The binder covers a long strip of helical surface on the flagellar protein FliJ from Methylococcaceae. Two stretches of the target form this strip, with aromatic and aliphatic side chains lying among glutamines and charged residues. The binder is a 65-residue miniprotein with two helices joined by a loop.

Target sequence: MTLRSKRLAVISNLKAIQEKNALEVLGLSQRKLNDIQTQIDSLKNYRQDYHNKLLQLGSEGNDVAKIQEFRSFMDKLDKAIAGQEQVKRTLEKEVAQRKQEWELKYQNSRSIEKIHSGALKTEQKQAEKREQNQQDESAARIGRNTNFGTNGA

Starting binder: MDEDDDDLSDIERELREAFQRMLRALRQQLRLLAEIAGDGSASPEAIRRNMQVVQELIEELRPRL

Predicted complex (target, then binder):
Amino acid sequence: MTLRSKRLAVISNLKAIQEKNALEVLGLSQRKLNDIQTQIDSLKNYRQDYHNKLLQLGSEGNDVAKIQEFRSFMDKLDKAIAGQEQVKRTLEKEVAQRKQEWELKYQNSRSIEKIHSGALKTEQKQAEKREQNQQDESAARIGRNTNFGTNGA
Amino acid sequence: MDEDDDDLSDIERELREAFQRMLRALRQQLRLLAEIAGDGSASPEAIRRNMQVVQELIEELRPRL
């Protein structure tokens, strides 16, 4: 009765905390993914700016050896960006996993709260039924005293 | 008649400034990779490889143009 609904309330609160913690872990993983994407975009922008300046330098008849050194650097920068894209793909998988974990905790929390709410509703109906039966017994006792002392159903 | 020399000096200055911005961005990238490695969130080998590439690139940017 009230013990069952109290136990379910404790369990429901624990499941809600577990869902909240899973949501926080998901949020942290999403922040890491956002941070690496911002950094990739920044590197690509700097790469483009650098490429444009290299083209301008070459069109003005500068030292060929210097221009080739800059192109070698551009190749290495492209490798660094590709490596960041690989790390980003790994973080995307982590976010998907954390989202799945949060969804399971959310479903579990919702299921327990439904059971808890149902237990409270059942206990309320049982308490109302007992109160109504007490009123009916009192009325039947009064009627028995006025109707020859015999109980009529 | 120094306009061509002034234009080339401006381009070299702009290229050096672009290097400085790139160097700062690469150092930020290295710090981010170290954070991710510390969390154990991604493949340690992929992170280590990319950190090495970034470190080598930072060392190449330090020389003069």
């Amino acid at each position: 009765m009230t013990l069952r609904s109290k136990r379910l309330a404790v369990i429901s609160n624990l499941k809600a905390i577990q869902e909240k913690n899973a949501l926080e872990v998901l949020g942290l993983s999403q922040r890491k993914l956002n941070d690496i994407q911002t950094q990739i975009d920044s590197l690509k922008n700097y790469r483009q700016d650098y490429h444009n300046k290299l083209l301008q330098l070459g069109s003005e008849g500068n030292d060929v050896a210097k221009i080739q050194e800059f192109r070698s650097f551009m190749d290495k920068l492209d490798k660094a960006i590709a490596g960041q894209e690989q790390v980003k793909r790994t973080l995307e998988k982590e976010v998907a996993q954390r989202k799945q974990e949060w969804e399971l905790k959310y479903q579990n929390s919702r299921s327990i709260e439904k059971i808890h709410s149902g237990a409270l509703k059942t206990e309320q109906k049982q308490a109302e039924k007992r109160e109504q039966n007490q009123q009916d017994e009192s009325a039947a006792r009064i009627g028995r005293n006025t109707n020859f002392g015999t109980n009529g159903a | 008649m120094d306009e061509d020399d002034d234009d080339l000096s401006d381009i070299e200055r702009e290229l050096r400034e672009a290097f400085q911005r790139m160097l700062r961005a690469l150092r930020q990238q290295l710090r981010l990779l170290a954070e991710i490695a510390g969390d154990g969130s991604a493949s340690p080998e992929a992170i280590r490889r990319n950190m090495q590439v970034v470190q080598e690139l930072i060392e190449e940017l330090r020389p003069r143009l």

Binder helix 1 runs past target residues D35, Y46, Y50 and L57, while helix 2 returns along target G83, A80, K76 and F73. Substitutions always refer to the binder. Every structure and effect described here comes from computational prediction, and none is measured.

## Trial 1: positions 25 and 60

Consider A25→F/E60→A. Relative to the starting design, predicted affinity is sharply lowered. Binder A25 originally rests against target Y46, and binder E60 forms a salt bridge with target K76. The variant adds bulk at one site and removes a charge at the other, but it has no reliably modelled pose, so contacts cannot tell us which matters.

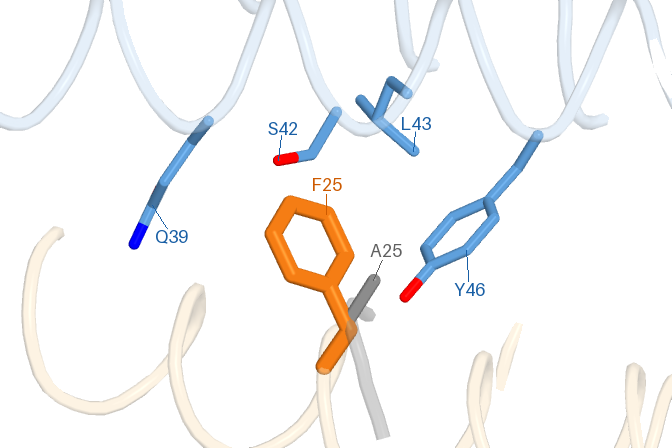
A25→F near target Q39, S42, L43 and Y46, with the old side chain gray, the new one orange and target residues blue. In every panel, a dashed line is a polar contact in that particular model; the text goes by what most predictions agree on, which may be fewer bonds.

## Trial 2: positions 11, 29, 50 and 61

Under I11→V/Q29→M/N50→Y/L61→V, predicted affinity holds steady. Both valines keep the partners of the larger residues they replace. Binder M29 reaches beyond target Q84 to Q39 and I40. The binder's new tyrosine lies along target G83, Q86 and V87 but lacks the asparagine's hydrogen bond to Q84. Gains and losses may cancel, and the starting design stays.

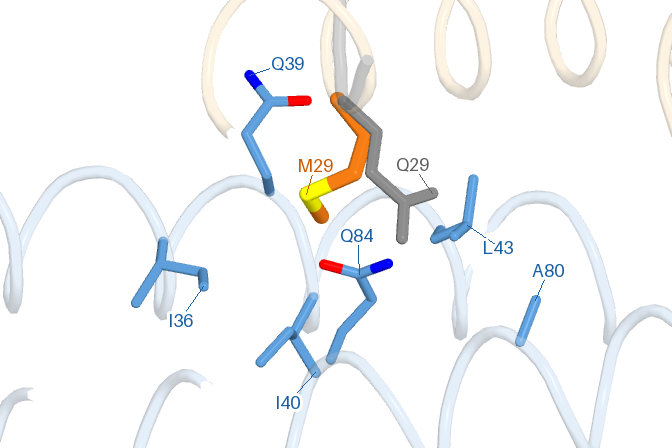
Q29→M among target I36, Q39, I40, L43, A80 and Q84.

## Trial 3: positions 15, 22, 32 and 41

The L15→Q/M22→Y/L32→K/S41→Q variant is predicted to bind far less avidly than the starting design. No dependable pose emerges. In the original, binder L15 covers target Y50 and F70, M22 covers target Y46 and L77, and L32 covers target D35 and I36. Placing polar or charged groups at all these nonpolar sites plausibly undermines the interface. The serine that hydrogen-bonds to target K32 is also replaced.

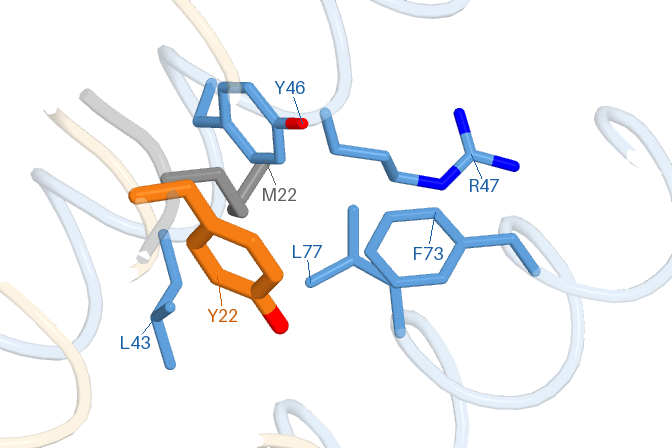
M22→Y near target L43, Y46, R47, F73 and L77.

## Trial 4: positions 18, 29, 41 and 65

Consider A18→E/Q29→L/S41→R/L65→Y, which lowers predicted affinity. Binder E18 trades alanine's contact with target K53 for a place near the negative D49, and the salt bridge from binder R21 to D49 disappears. Binder R41 loses the hydrogen bond to target K32 and approaches the positive R98. Like-charge repulsion is a reasonable suspect, since binder L29 still touches target Q84 and position 65 stays off the interface.

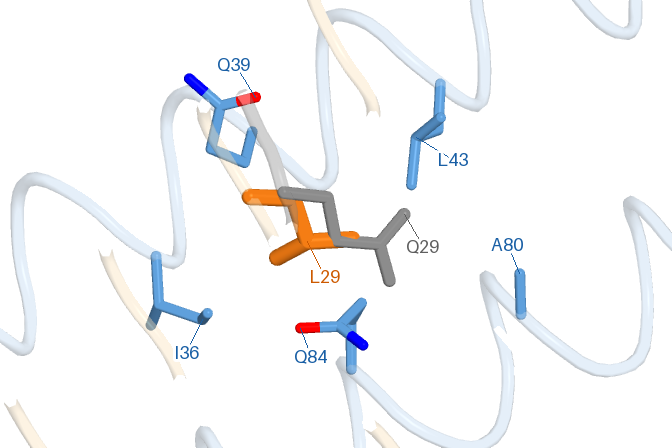
Q29→L beside target I36, Q39, L43, A80 and Q84.

## Trial 5: positions 14 and 25

Under E14→I/A25→G, predicted affinity goes down. Binder I14 leans on target K53, which the glutamate only grazes. Binder G25 retains the backbone hydrogen bond to target Q39 but has no side chain to meet Y46. Glycine also tends to destabilize helices, so it is the likelier cause, although the pair is not separated.

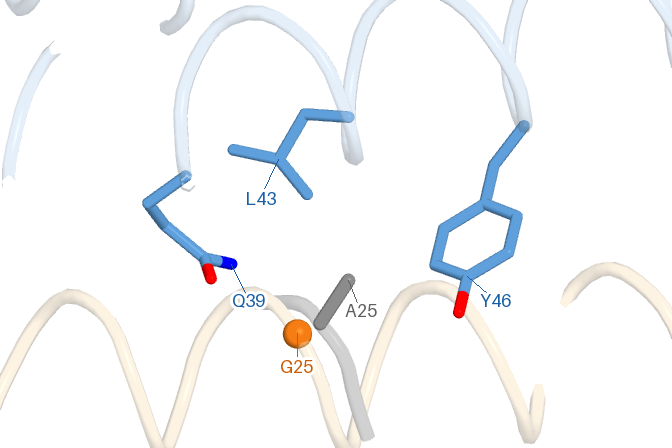
A25→G with target Q39, L43 and Y46.

## Trial 6: position 46

The A46→V variant is predicted to bind more avidly than the starting design. The alanine, in helix 2, makes no persistent target contact, whereas valine reaches target Q86. Nearby, binder N50 picks up target V87. The added packing apparently outweighs the loss of N50's hydrogen bond to target Q84 and of the salt bridge between binder D39 and target K32. This becomes the best design so far.

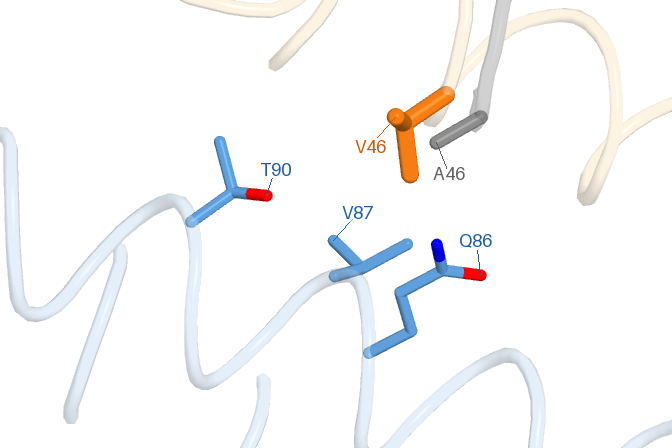
A46→V facing target Q86, V87 and T90.

## Trial 7: positions 15, 19, 39 and 57

Consider L15→F/F19→Y/D39→G/L57→E. Relative to the best design so far, predicted affinity is greatly lowered. The binder shifts, and positions 15 and 19 both leave target Y50, F15 lying against target E69 and F70, and Y19 against F73. Binder G39 hardly reaches target K32. Binder E57 gives up leucine's packing against target F73, K76 and L77, perhaps because a carboxylate is costly to bury there.

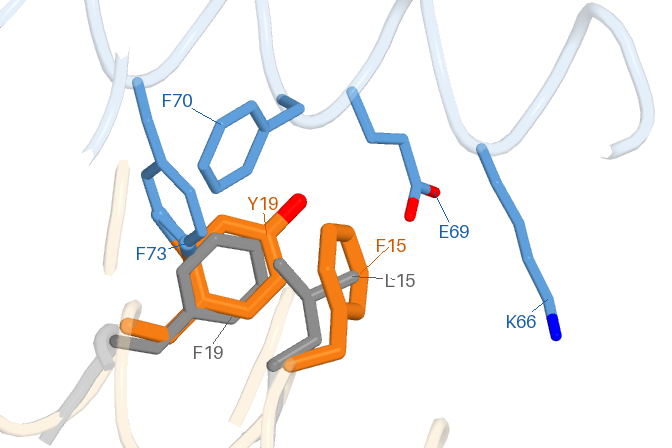
L15→F/F19→Y near target K66, E69, F70 and F73, with the old binder overlaid on the new pose.

## Trial 8: position 25

Under A25→F alone, predicted affinity goes down steeply. The ring meets target S42 in place of alanine's partner, Y46. Binder R21 loses its salt bridge to target D49, and binder Q29 and L32 lose target L43 and Q39, respectively. New salt bridges elsewhere do not compensate. With these neighbors, the ring seems to disturb how helix 1 sits.

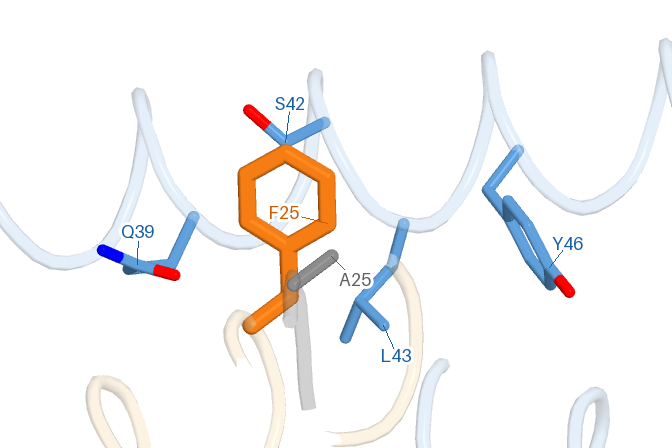
A25→F alongside target Q39, S42, L43 and Y46.

## Trial 9: positions 11 and 32

The I11→E/L32→W variant is predicted to bind more avidly than the best design so far. Binder E11 largely gives up isoleucine's contacts with target L57 and E60. Binder W32 keeps leucine's partners, target D35, I36 and Q39, and extends to target K32. Binder A18 and M22 also gain target Y50. The broad indole ring is a plausible source of the improvement, but neither substitution is tested alone. Both are carried forward.

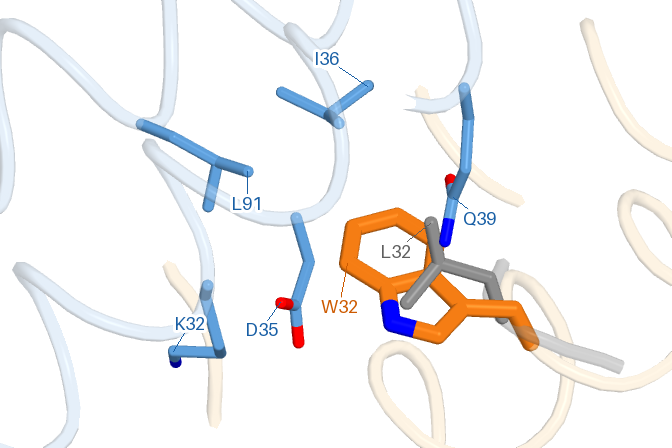
L32→W with target K32, D35, I36, Q39 and L91.

## Trial 10: positions 15, 32, 33 and 61

Consider L15→Y/W32→E/L33→A/L61→M, for which predicted affinity is much lower. Binder E32 retains none of tryptophan's contacts, and A33 no longer reaches target V87, while M61 stays on target F73. The pose moves, taking binder Y15 from target Y50, K53 and L54 over to Y46 and D49. Its new hydrogen bond to D49 appears to be poor compensation for the lost packing.

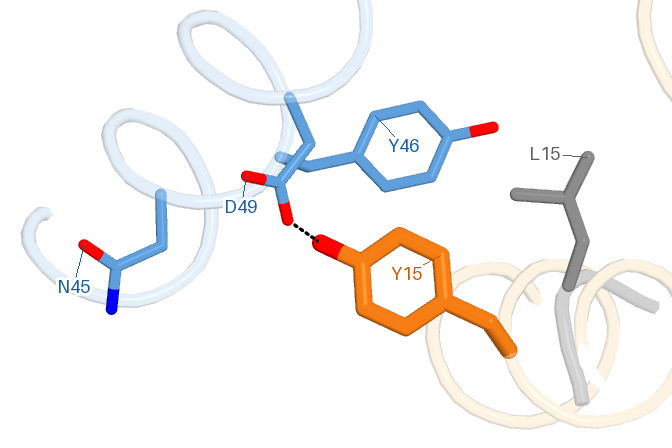
L15→Y by target N45, Y46 and D49, with the old binder superimposed on the new pose.

## Trial 11: position 50

Under N50→Q, predicted affinity is essentially unchanged. The asparagine hydrogen-bonds to target Q86 and the backbone of G83. The longer glutamine bonds instead to target Q84 and the backbone of A80, while still lying against G83 and V87. This looks like an even exchange of polar partners, and the substitution is not kept.

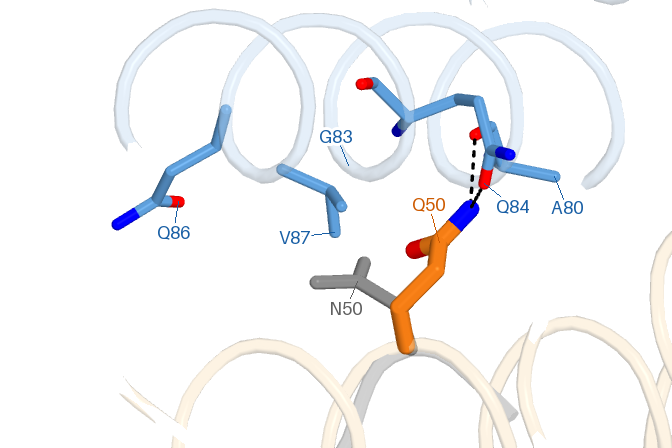
N50→Q among target A80, G83, Q84, Q86 and V87.

## Trial 12: positions 12, 21, 26 and 64

The E12→K/R21→L/L26→E/R64→G variant is expected to bind far less avidly than the best design so far. Its placement is too uncertain to read contacts from. It removes the arginines that pair with target D49 and E69, reverses a peripheral charge at binder position 12, and puts a carboxylate where leucine meets target L43. That last change is chemically unfavorable, but its share of the loss is unknown.

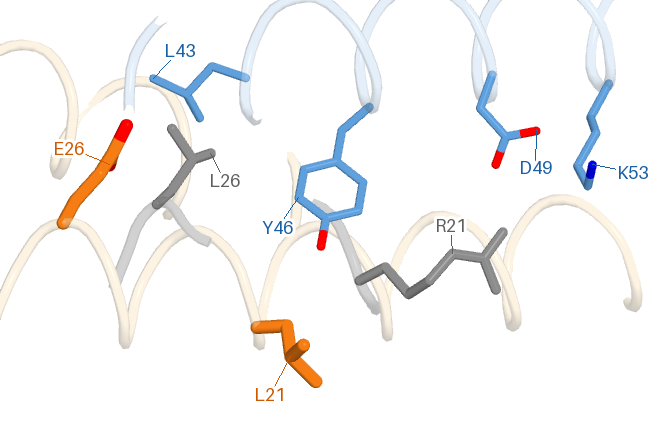
R21→L/L26→E near target L43, Y46, D49 and K53, with the variant placed on the earlier design's pose.

## Trial 13: positions 18, 25, 26 and 50

Consider A18→L/A25→F/L26→F/N50→Q. Predicted affinity is raised over the best design so far. Binder L18 extends alanine's contact with target Y50 to Y46 and D49. Binder F25 now keeps target Y46 and adds Q39, S42 and L43, while F26 bridges target L43 and L77. Binder Q50 makes the same hydrogen bonds as in trial 11. Binder R21 loses its salt bridge to target D49, and E14 gains one to target K53.

The phenylalanine that is so costly in trial 8 is therefore accommodated here. Its new neighbors, possibly including W32, may let the helix settle differently, though no single substitution can take the credit. All four are carried forward.

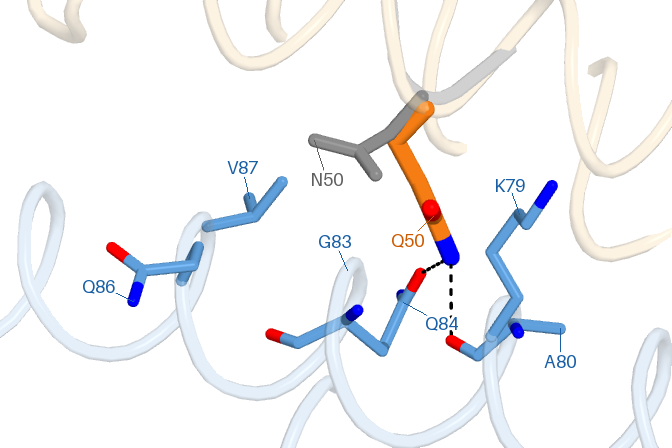
N50→Q with target K79, A80, G83, Q84, Q86 and V87.

## Trial 14: positions 47 and 64

Under I47→V/R64→A, predicted affinity holds steady. Binder V47 touches target V87 as isoleucine does, while A64 forfeits the salt bridge to target E69. That ion pair, at the end of helix 2, probably contributes little because water competes for both charges. Neither substitution is kept.

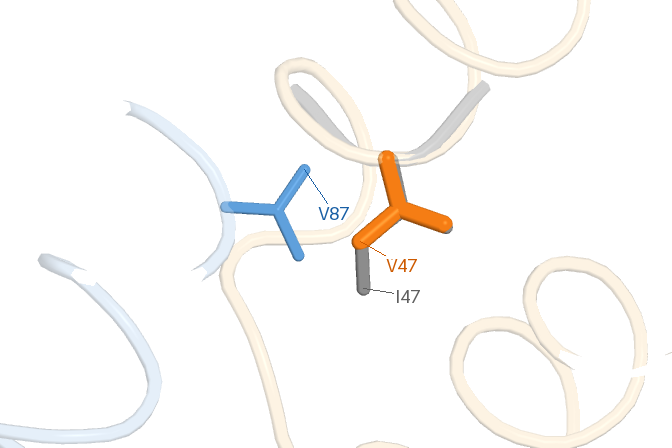
I47→V against target V87.

## Trial 15: positions 29, 51, 60 and 64

The Q29→M/M51→Q/E60→A/R64→A variant is expected to bind about as well as the best design so far, which stays in place. Binder M29 exchanges a hydrogen bond to target Q84 for packing against L43 and Q84, and position 51 remains out of contact. The salt bridges to target K76 and E69 both vanish, though binder A60 still touches target F73 and K76. These ion pairs seem dispensable, unless added packing masks their loss.

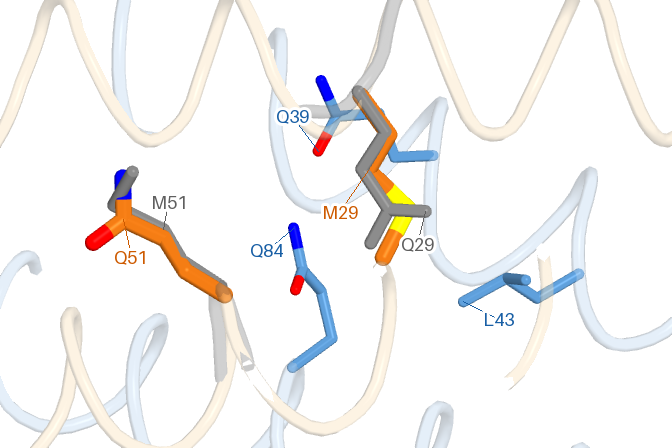
Q29→M/M51→Q with target Q39, L43 and Q84.

## Trial 16: positions 15, 22, 33 and 64

Consider L15→R/M22→Q/L33→R/R64→Q, which lowers predicted affinity. Binder R15 abandons leucine's contacts with target Y50 and K53. Binder Q22 hydrogen-bonds to target Y46 but loses methionine's contact with F73. Binder R33 bonds to the backbone of target A80, which leucine cannot do with its side chain, and Q64 drops the salt bridge to target E69. Since losing that bridge is tolerated elsewhere, weaker coverage of the aromatic rings is the more likely explanation.

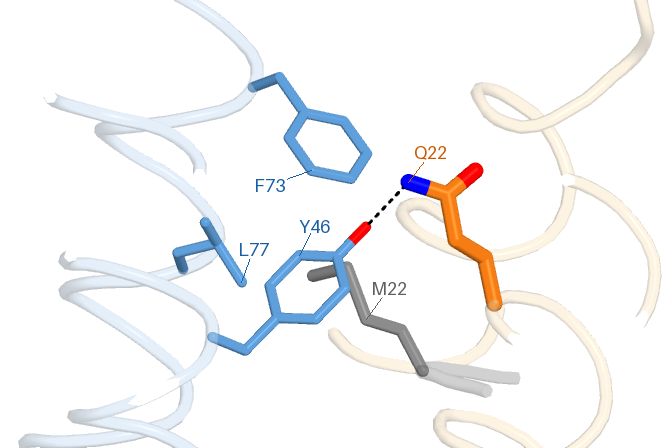
M22→Q near target Y46, F73 and L77.

## Trial 17: positions 14 and 42

Under E14→P/A42→M, predicted affinity stays about level. Binder P14 touches target K53 without glutamate's salt bridge. In the loop, binder M42 reaches target E94 and Q97, where alanine only skims the surface, but binder S41 loses its hydrogen bond to target K32. These peripheral changes may offset one another, and neither is kept.

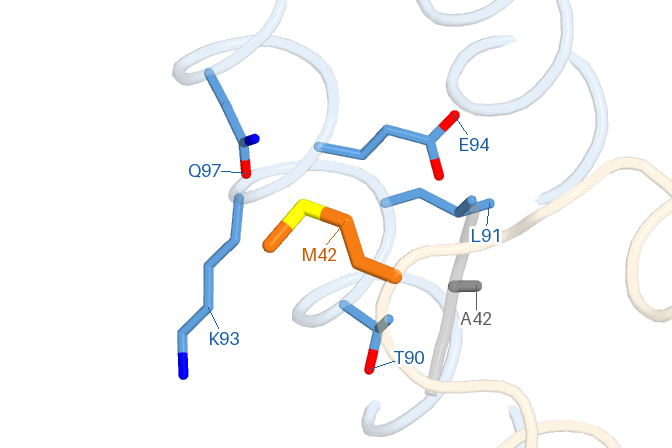
A42→M near target T90, L91, K93, E94 and Q97.

## What the predictions favor

The best design overall comes from trial 13 and carries I11→E/A18→L/A25→F/L26→F/L32→W/A46→V/N50→Q. Its interface is confidently modelled, and it is predicted to bind far more strongly than the starting design.

Final binder: MDEDDDDLSDEERELRELFQRMLRFFRQQLRWLAEIAGDGSASPEVIRRQMQVVQELIEELRPRL

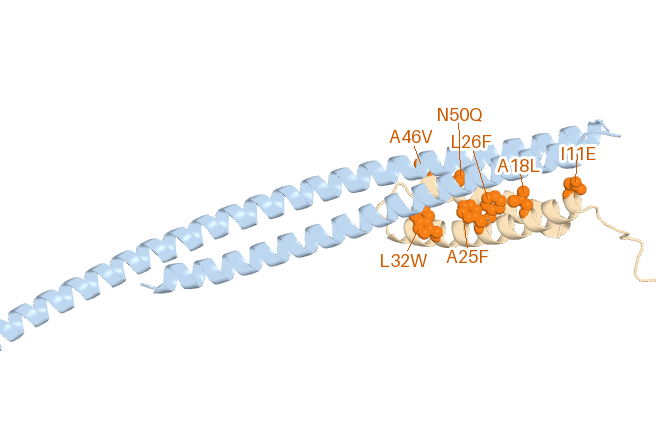
The final complex, with the target pale blue, the binder pale orange and side chains that differ from the start as orange spheres.

The predictions favor continuous nonpolar coverage of target L43, Y46, Y50, F73 and L77. Helix 1 supplies it with leucines at 15 and 18, methionine at 22 and phenylalanines at 19, 25 and 26, and helix 2 adds binder L57 against target F73. The ring at 25 is favored only in the company of the other substitutions. Near the loop, the preferred residues are tryptophan at binder position 32, spread over target K32 through Q39, and valine at 46, against target Q86, V87 and T90. Either asparagine or glutamine at binder position 50 suits the polar groups around target G83.

Binder positions 29, 47, 60 and 64 appear more forgiving, and the outlying salt bridges seem to matter less than packing. The combinations that fare poorly suggest avoiding polar or charged residues at binder positions 15, 22, 26, 32 and 57, aromatic rings at 15, glycine at 25, and like charges beside target D49 or R98.